Mutating a minibinder against a Chloroflexota lipocalin-like protein

Target, a lipocalin-like domain-containing protein from Chloroflexota (possibly one domain of it): MEKPDNPIIGKWQQPVGQPYAGLWFEFNLDGTFQAVYTEMGVTSAGTFIVSEDQIYLDQTQHSFGLIGKFEGRFKIDSASLLMSRGNAGEKAPVDLSKARLYLKQ

Starting minibinder, 83 residues: GIKVINPDNPEDREELEKAKEELREAVREYLEEKGEPEDEEELFNRYLEMIFEIASGGVQRYLALFSGARKFIRKRLEFLRKQ

Modelled complex:
Amino acid sequence: MEKPDNPIIGKWQQPVGQPYAGLWFEFNLDGTFQAVYTEMGVTSAGTFIVSEDQIYLDQTQHSFGLIGKFEGRFKIDSASLLMSRGNAGEKAPVDLSKARLYLKQ
Amino acid sequence: GIKVINPDNPEDREELEKAKEELREAVREYLEEKGEPEDEEELFNRYLEMIFEIASGGVQRYLALFSGARKFIRKRLEFLRKQ
Repeated sequence: MEKPDNPIIGKWQQPVGQPYAGLWFEFNLDGTFQAVYTEMGVTSAGTFIVSEDQIYLDQTQHSFGLIGKFEGRFKIDSASLLMSRGNAGEKAPVDLSKARLYLKQ
Repeated sequence: GIKVINPDNPEDREELEKAKEELREAVREYLEEKGEPEDEEELFNRYLEMIFEIASGGVQRYLALFSGARKFIRKRLEFLRKQ
């Protein structure tokens, strides 16, 4: 099976200084993801696909019921991930101007 | 980003305001039990900002998110009362 390394694989957490400091995403090799923001009681999970600089989430679980398909845009530079996610059913943001910063854990 | 909800439907506006007030009440009770009553406005506004950032669609999506947040806060309150 042809498989390039996917740099988004791993766990990424918003650092102090970001609006949701402590929120983390984990993207797994099997195509699943999980996100957790314990402070506010949010947990979510589903599957993802990456194509170029866009990420497509199929969020099938969410503690507050936010189920749906989301499109995002991202850029990885070493241990830094900038990621912006649109709302359910909307196209990915056109750029990273409103992206949140995550650091690899 | 800022989410659009239907401001022209007075019943939806009333339901939304009630859901906000119920969340504020849960936040207040939780913080009183935690010994931090002065933080009510800050914590409530953090939930509002998060909900409005992640919500999409009609008022029912917002109502569900407010309900989820309220249930989580009440669960934390119950946990504190068992300590």

The target site comprised a short helix (T38, E39, M40), strand residues including Y37, G41, V42, R85 and R100, and loops bearing Y20, S63 to L66, N87 and A88. All structures and binding effects below were computed, and none was measured experimentally.

The binder initially faced this site with helices 2 and 3. On helix 2, R46 and Y47 made polar and nonpolar contacts around target Y37 to M40, M50 lay among target Y20, Y37, M40, V42 and F64, and E53 reached target Y20 and R100. On helix 3, L65 and A69 met target F64, and R76 hydrogen-bonded to the backbone of target E39. Each mutant was built on and compared with the baseline, the best design up to that point.

Mutant 1. E49->R, in helix 2, was predicted to be severely damaging. The glutamate had only grazed target Y20, and with arginine the complex could not be modelled reliably. So faint a contact did not explain the loss, though the charge reversal may have been unwelcome on a face that also met target R100. The starting design remained the baseline.

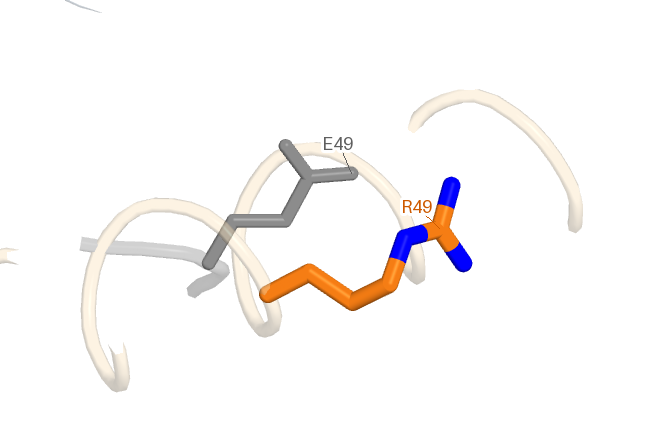
Binder E49->R, with no target residue near enough to draw; close-ups show old side chains in gray, new ones in orange and target residues in blue. In every panel, a dashed line is a polar contact in that particular model; some don't hold up in repeat predictions, and the text doesn't count them.

Mutant 2. G68->N and F72->L, both in helix 3, were together predicted to be highly advantageous. G68 had scarcely reached target F64, whereas asparagine rested against it. F72 had lain on target M40 and G41, while the smaller leucine brushed these along with V42, S63 and F64. The binder shifted: E49 gained a hydrogen bond to target Y20, I51 reached target F64 and E53 met target L66. M50 and E53 lost their packing against target Y20, and E53 its salt bridge to target R100. Filling the space at 68 while trimming 72 may have let the helices settle around target F64, but neither mutation could be credited separately. The pair became part of the baseline.

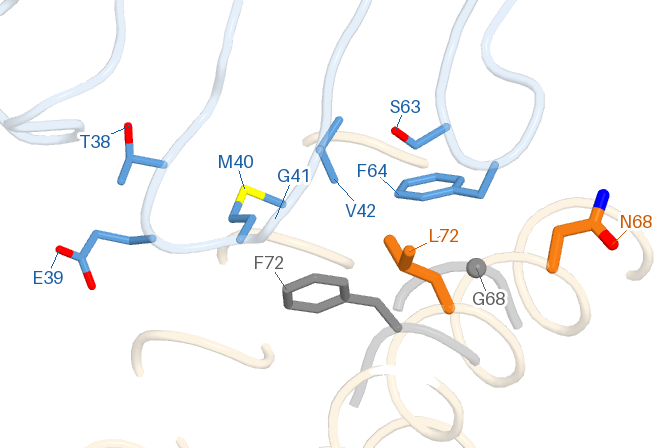
Binder G68->N and F72->L beside target T38 to V42, S63 and F64.

Mutant 3. Combining E53->P in helix 2 with L65->M in helix 3 was predicted to be very damaging. In the baseline, E53 had contact with target L66, a salt bridge to target R85 and a main-chain hydrogen bond with target A88; proline merely skimmed target N87. L65 had covered target F64 and G65, and methionine covered F64 and L66. M50 regained target Y20, but K3 and A55 lost target E90, and R76 lost a hydrogen bond to the target M40 backbone. Proline, uncharged and prone to distort helices, was the likelier cause, although the mutations were not separated. Neither was kept.

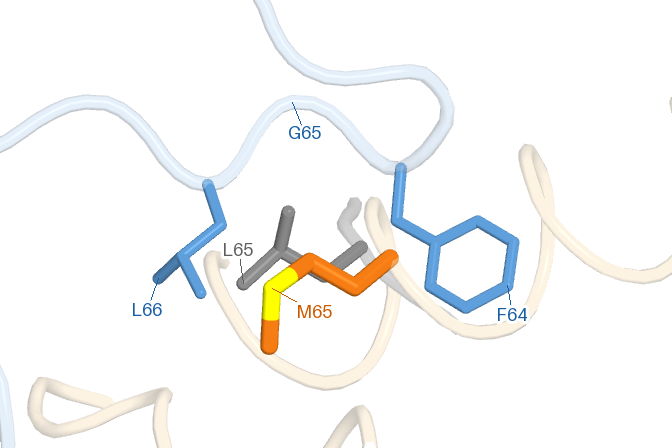
Binder L65->M beside target F64, G65 and L66.

Mutant 4. For R46->L, in helix 2, the prediction was strongly damaging. The arginine had hydrogen-bonded to the backbone of target P19 while lying along target Y20 and M40. No dependable binding arrangement emerged with leucine. It offered a greasy surface but neither the reach nor the hydrogen-bond donors, which suggested that this position needed more than hydrophobicity. R46 stayed.

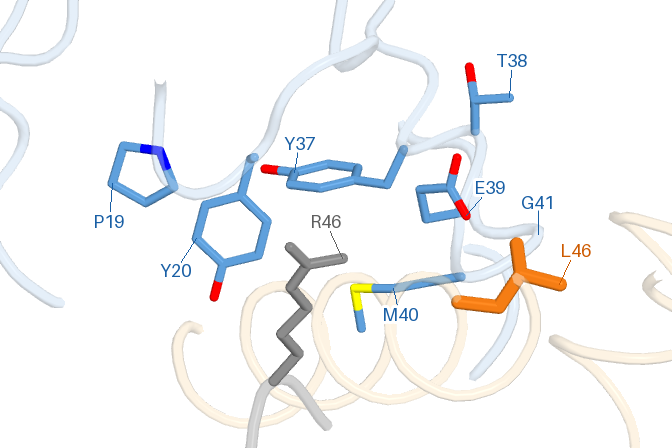
Binder R46->L, overlaid on the baseline pose, with target P19, Y20 and Y37 to G41.

Mutant 5. N68->I, in helix 3, was predicted to be heavily damaging. Asparagine had sat against target F64, and the isoleucine mutant could not be placed with confidence. A hydrophobic residue might seem a natural partner for an aromatic ring, but isoleucine branches close to the backbone and may have fitted worse than the flat amide. N68 was retained.

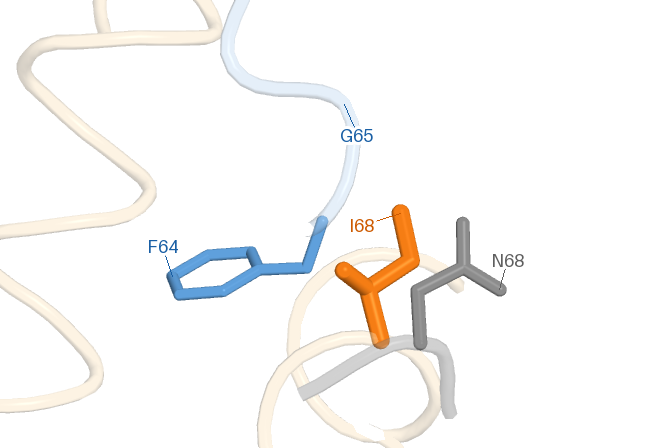
Binder N68->I, overlaid on the baseline pose, with target F64 and G65.

Mutant 6. The helix 3 pair A69->G and L72->S was predicted to be severely damaging. A69 had pressed against target F64, with L72 in light contact across target M40 to V42, S63 and F64. The mutant's position on the target was unresolved. Both mutations removed nonpolar surface and introduced poorer helix formers, so either could have been responsible. The baseline was unchanged.

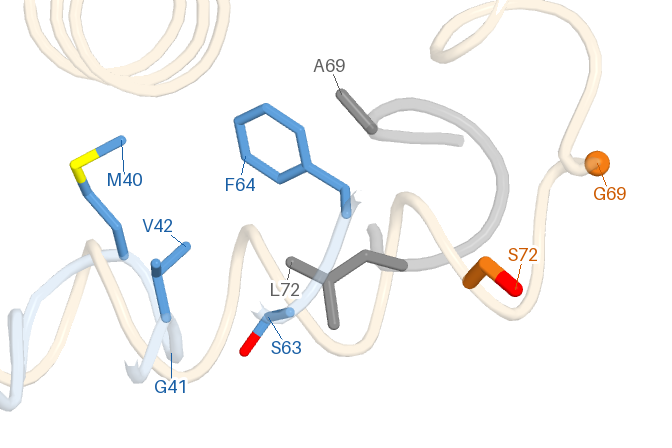
Binder A69->G and L72->S, overlaid on the baseline pose, with target M40, G41, V42, S63 and F64.

Mutant 7. I54->T, at the end of helix 2, was predicted to be advantageous. Isoleucine had leaned on target L66, whereas threonine made a main-chain hydrogen bond with target A88. Because that bond did not involve the hydroxyl, the benefit was probably indirect: a smaller, more polar side chain may have let the helix end approach the target loop. T54 joined N68 and L72 in the baseline.

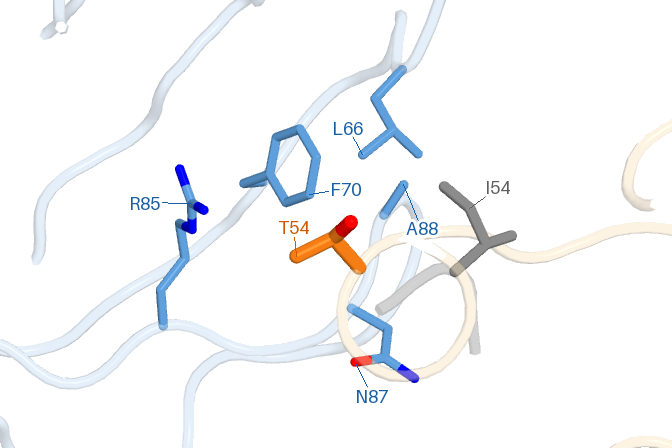
Binder I54->T, with the earlier binder overlaid on the mutant pose, near target L66, F70, R85, N87 and A88.

Mutant 8. L43->K in helix 2 and A69->M in helix 3 were jointly predicted to be very damaging. L43 had been at the fringe of target E39 and M40, and A69 against target F64. Although lysine might have paired with target E39, no credible complex resulted. Methionine may have been too large for the space alanine occupied, but a cost from the lysine could not be excluded. Both were dropped.

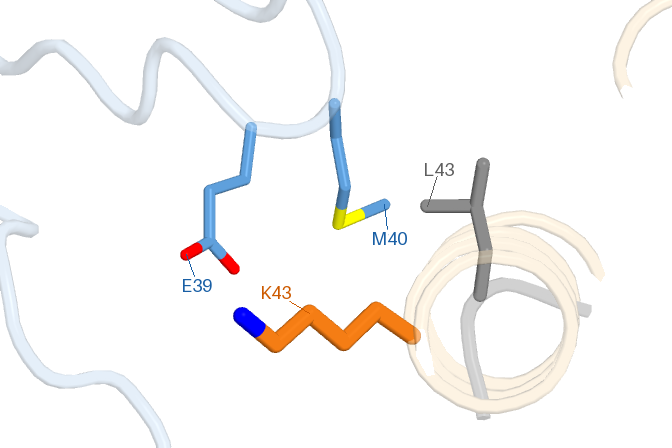
Binder L43->K, overlaid on the baseline pose, with target E39 and M40.

Mutant 9. E53->H, in helix 2, was predicted to be damaging. In this baseline the glutamate had only glancing contact with target N87 and R100. Histidine made a hydrogen bond to target N87 through its backbone, while binder R46 lost its packing against target Y37. Like proline earlier, histidine removed a negative charge near target R85 and R100, which may have outweighed the new bond. E53 was kept.

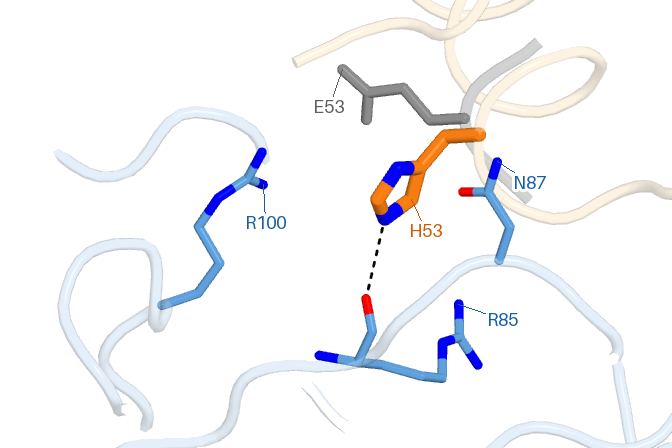
Binder E53->H near target R85, N87 and R100.

Mutant 10. A strongly damaging effect was predicted for L65->D in helix 3. Leucine had spanned target F64, G65 and L66, and with aspartate no reliable docking was found. Burying a short, charged side chain against this nonpolar loop would probably cost hydration and give little back. The mutation was discarded.

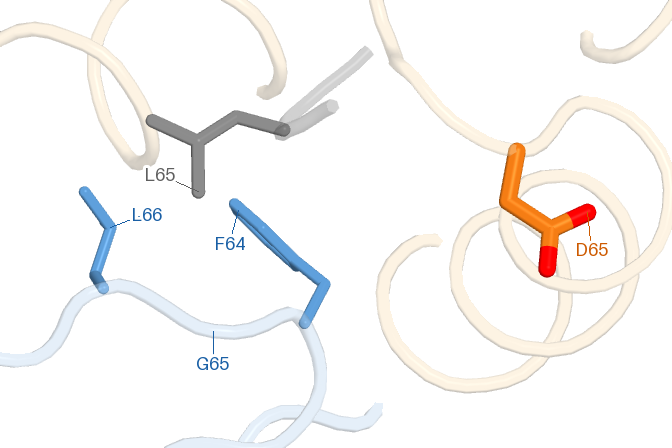
Binder L65->D, overlaid on the baseline pose, with target F64, G65 and L66.

Mutant 11. M50->W, in helix 2, was predicted to be severely damaging. Methionine had nestled among target M40, V42, F64 and L66, and the tryptophan mutant had no well-defined placement. A flexible chain could follow this hydrophobic hollow, whereas a broad, rigid ring probably overfilled it. M50 remained.

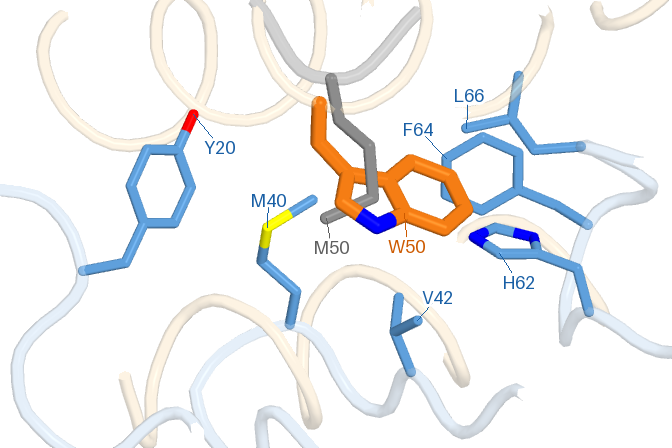
Binder M50->W, overlaid on the baseline pose, with target Y20, M40, V42, H62, F64 and L66.

Mutant 12. G1->I, in the N-terminal loop, was predicted to be tolerated, with essentially no change. Neither residue made lasting contact with the target, consistent with a position outside the interface. The baseline kept its glycine.

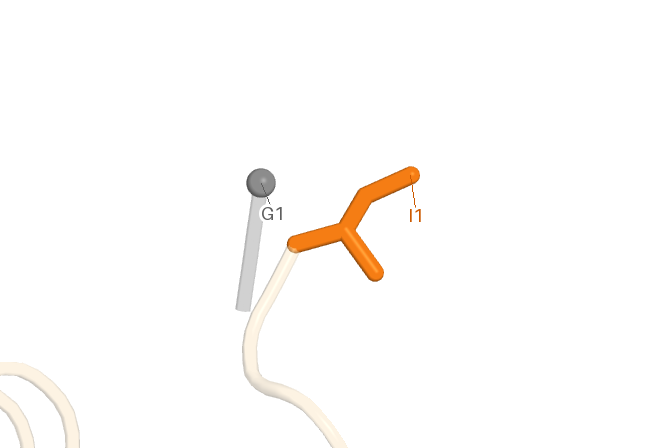
Binder G1->I, with the earlier binder overlaid on the mutant pose and no target residue near enough to draw.

Mutant 13. L65->Q, in helix 3, was predicted to be highly damaging. Leucine's contact with target F64 to L66 gave way to an uncertain binding mode. Glutamine is neutral and longer than aspartate, so the shared problem appeared to be polarity more than charge or reach. L65 stayed.

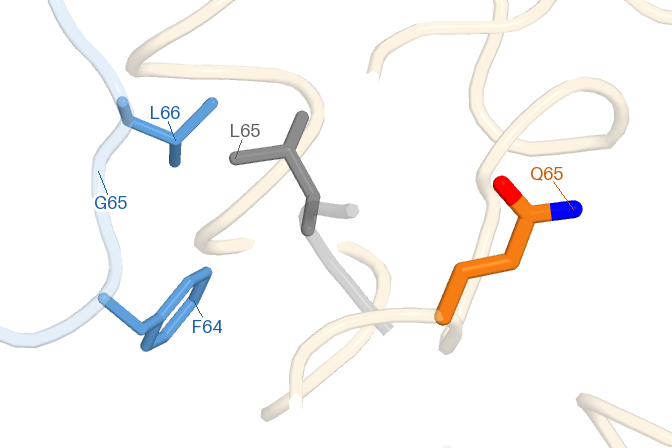
Binder L65->Q, overlaid on the baseline pose, with target F64, G65 and L66.

Mutant 14. Together, A69->V and R76->K in helix 3 were predicted to be very damaging. Valine preserved alanine's contact with target F64. R76 had hydrogen-bonded to the backbone of target T38 and E39 and lain across target M40 and G41, but lysine kept only the M40 contact. N68 gained a hydrogen bond to the target F64 backbone, and Y47 lost contact with that residue. Arginine's branched head can bridge neighboring carbonyls more readily than lysine's amine, a plausible reason for the loss, though crowding by valine could also have contributed. Neither was adopted.

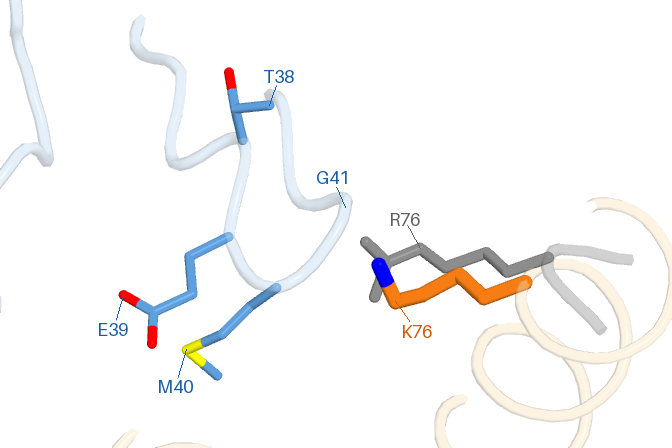
Binder R76->K beside target T38, E39, M40 and G41.

Mutant 15. T54->V in helix 2 with L65->Q in helix 3 was predicted to be strongly damaging. The baseline had T54 bonded through its main chain to target A88, and L65 over target F64 to L66; the mutant found no convincing fit. L65->Q had done as much alone, so this revealed little about replacing threonine's hydroxyl with a methyl. The baseline stood.

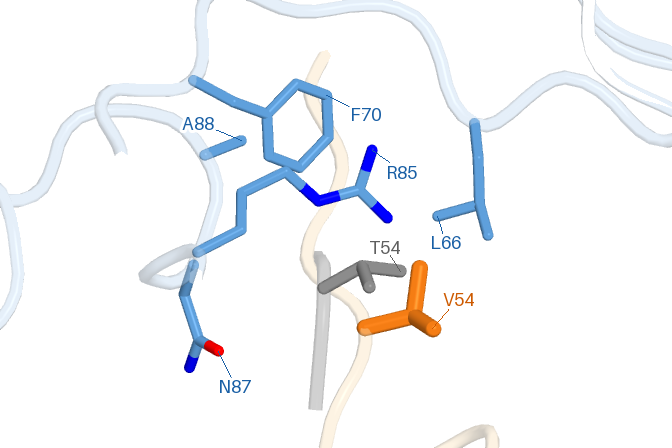
Binder T54->V, overlaid on the baseline pose, with target L66, F70, R85, N87 and A88.

Mutant 16. The prediction for A69->P with R76->A, both in helix 3, was severely damaging. A69 had adjoined target F64, and R76 had held the backbone of target T38 and E39. The mutant could not be positioned reliably. Proline probably disturbed the helix, and alanine could not supply arginine's hydrogen bonds, but their shares were unknown. Both were left out.

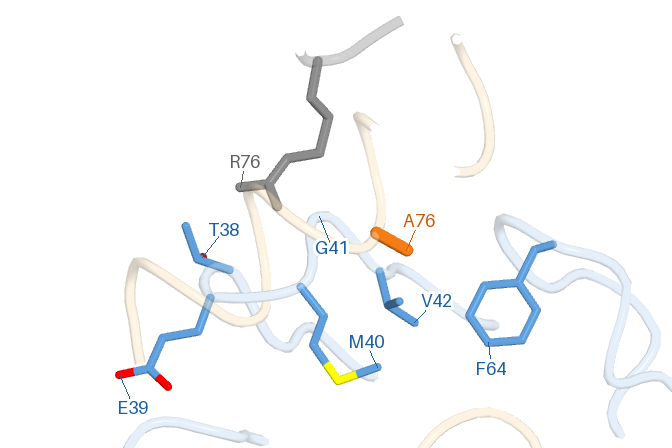
Binder R76->A, overlaid on the baseline pose, with target T38 to V42 and F64.

The best design overall was mutant 7, carrying I54->T, G68->N and F72->L. It was predicted to bind far better than the start, with a confidently modelled interface.

Final sequence: GIKVINPDNPEDREELEKAKEELREAVREYLEEKGEPEDEEELFNRYLEMIFETASGGVQRYLALFSNARKLIRKRLEFLRKQ

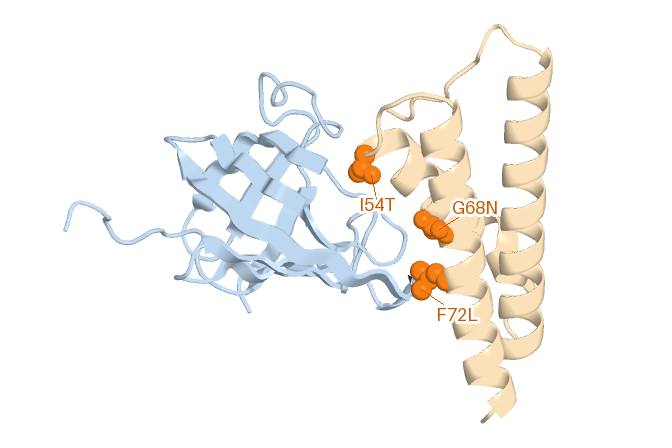
The final complex, with the target in pale blue, the binder in pale orange and side chains differing from the start as orange spheres.

The predictions favored a close, largely nonpolar fit around target F64 and M40. Binder Y47, M50, I51, L65, N68 and A69 surrounded target F64, with L72 beside target S63. Position 50 suited flexible methionine over tryptophan, 65 needed a nonpolar side chain, and 68 preferred asparagine to isoleucine. Alanine at 69 and leucine at 72 were the best supported choices, though both were changed only in double mutants.

Around that core, the predictions favored polar anchors: binder R46 to target Y37, Y47 to the target M40 backbone, E49 to target Y20, R76 to the target T38 and E39 backbone, and T54 and S56 to the target A88 backbone. Glutamate was preferred at 49 and 53, and threonine over isoleucine at 54. They argued against polar residues at 65, extra bulk at 50 and leucine in place of R46, and, less certainly, against prolines in the contacting helices or any shortening of R76.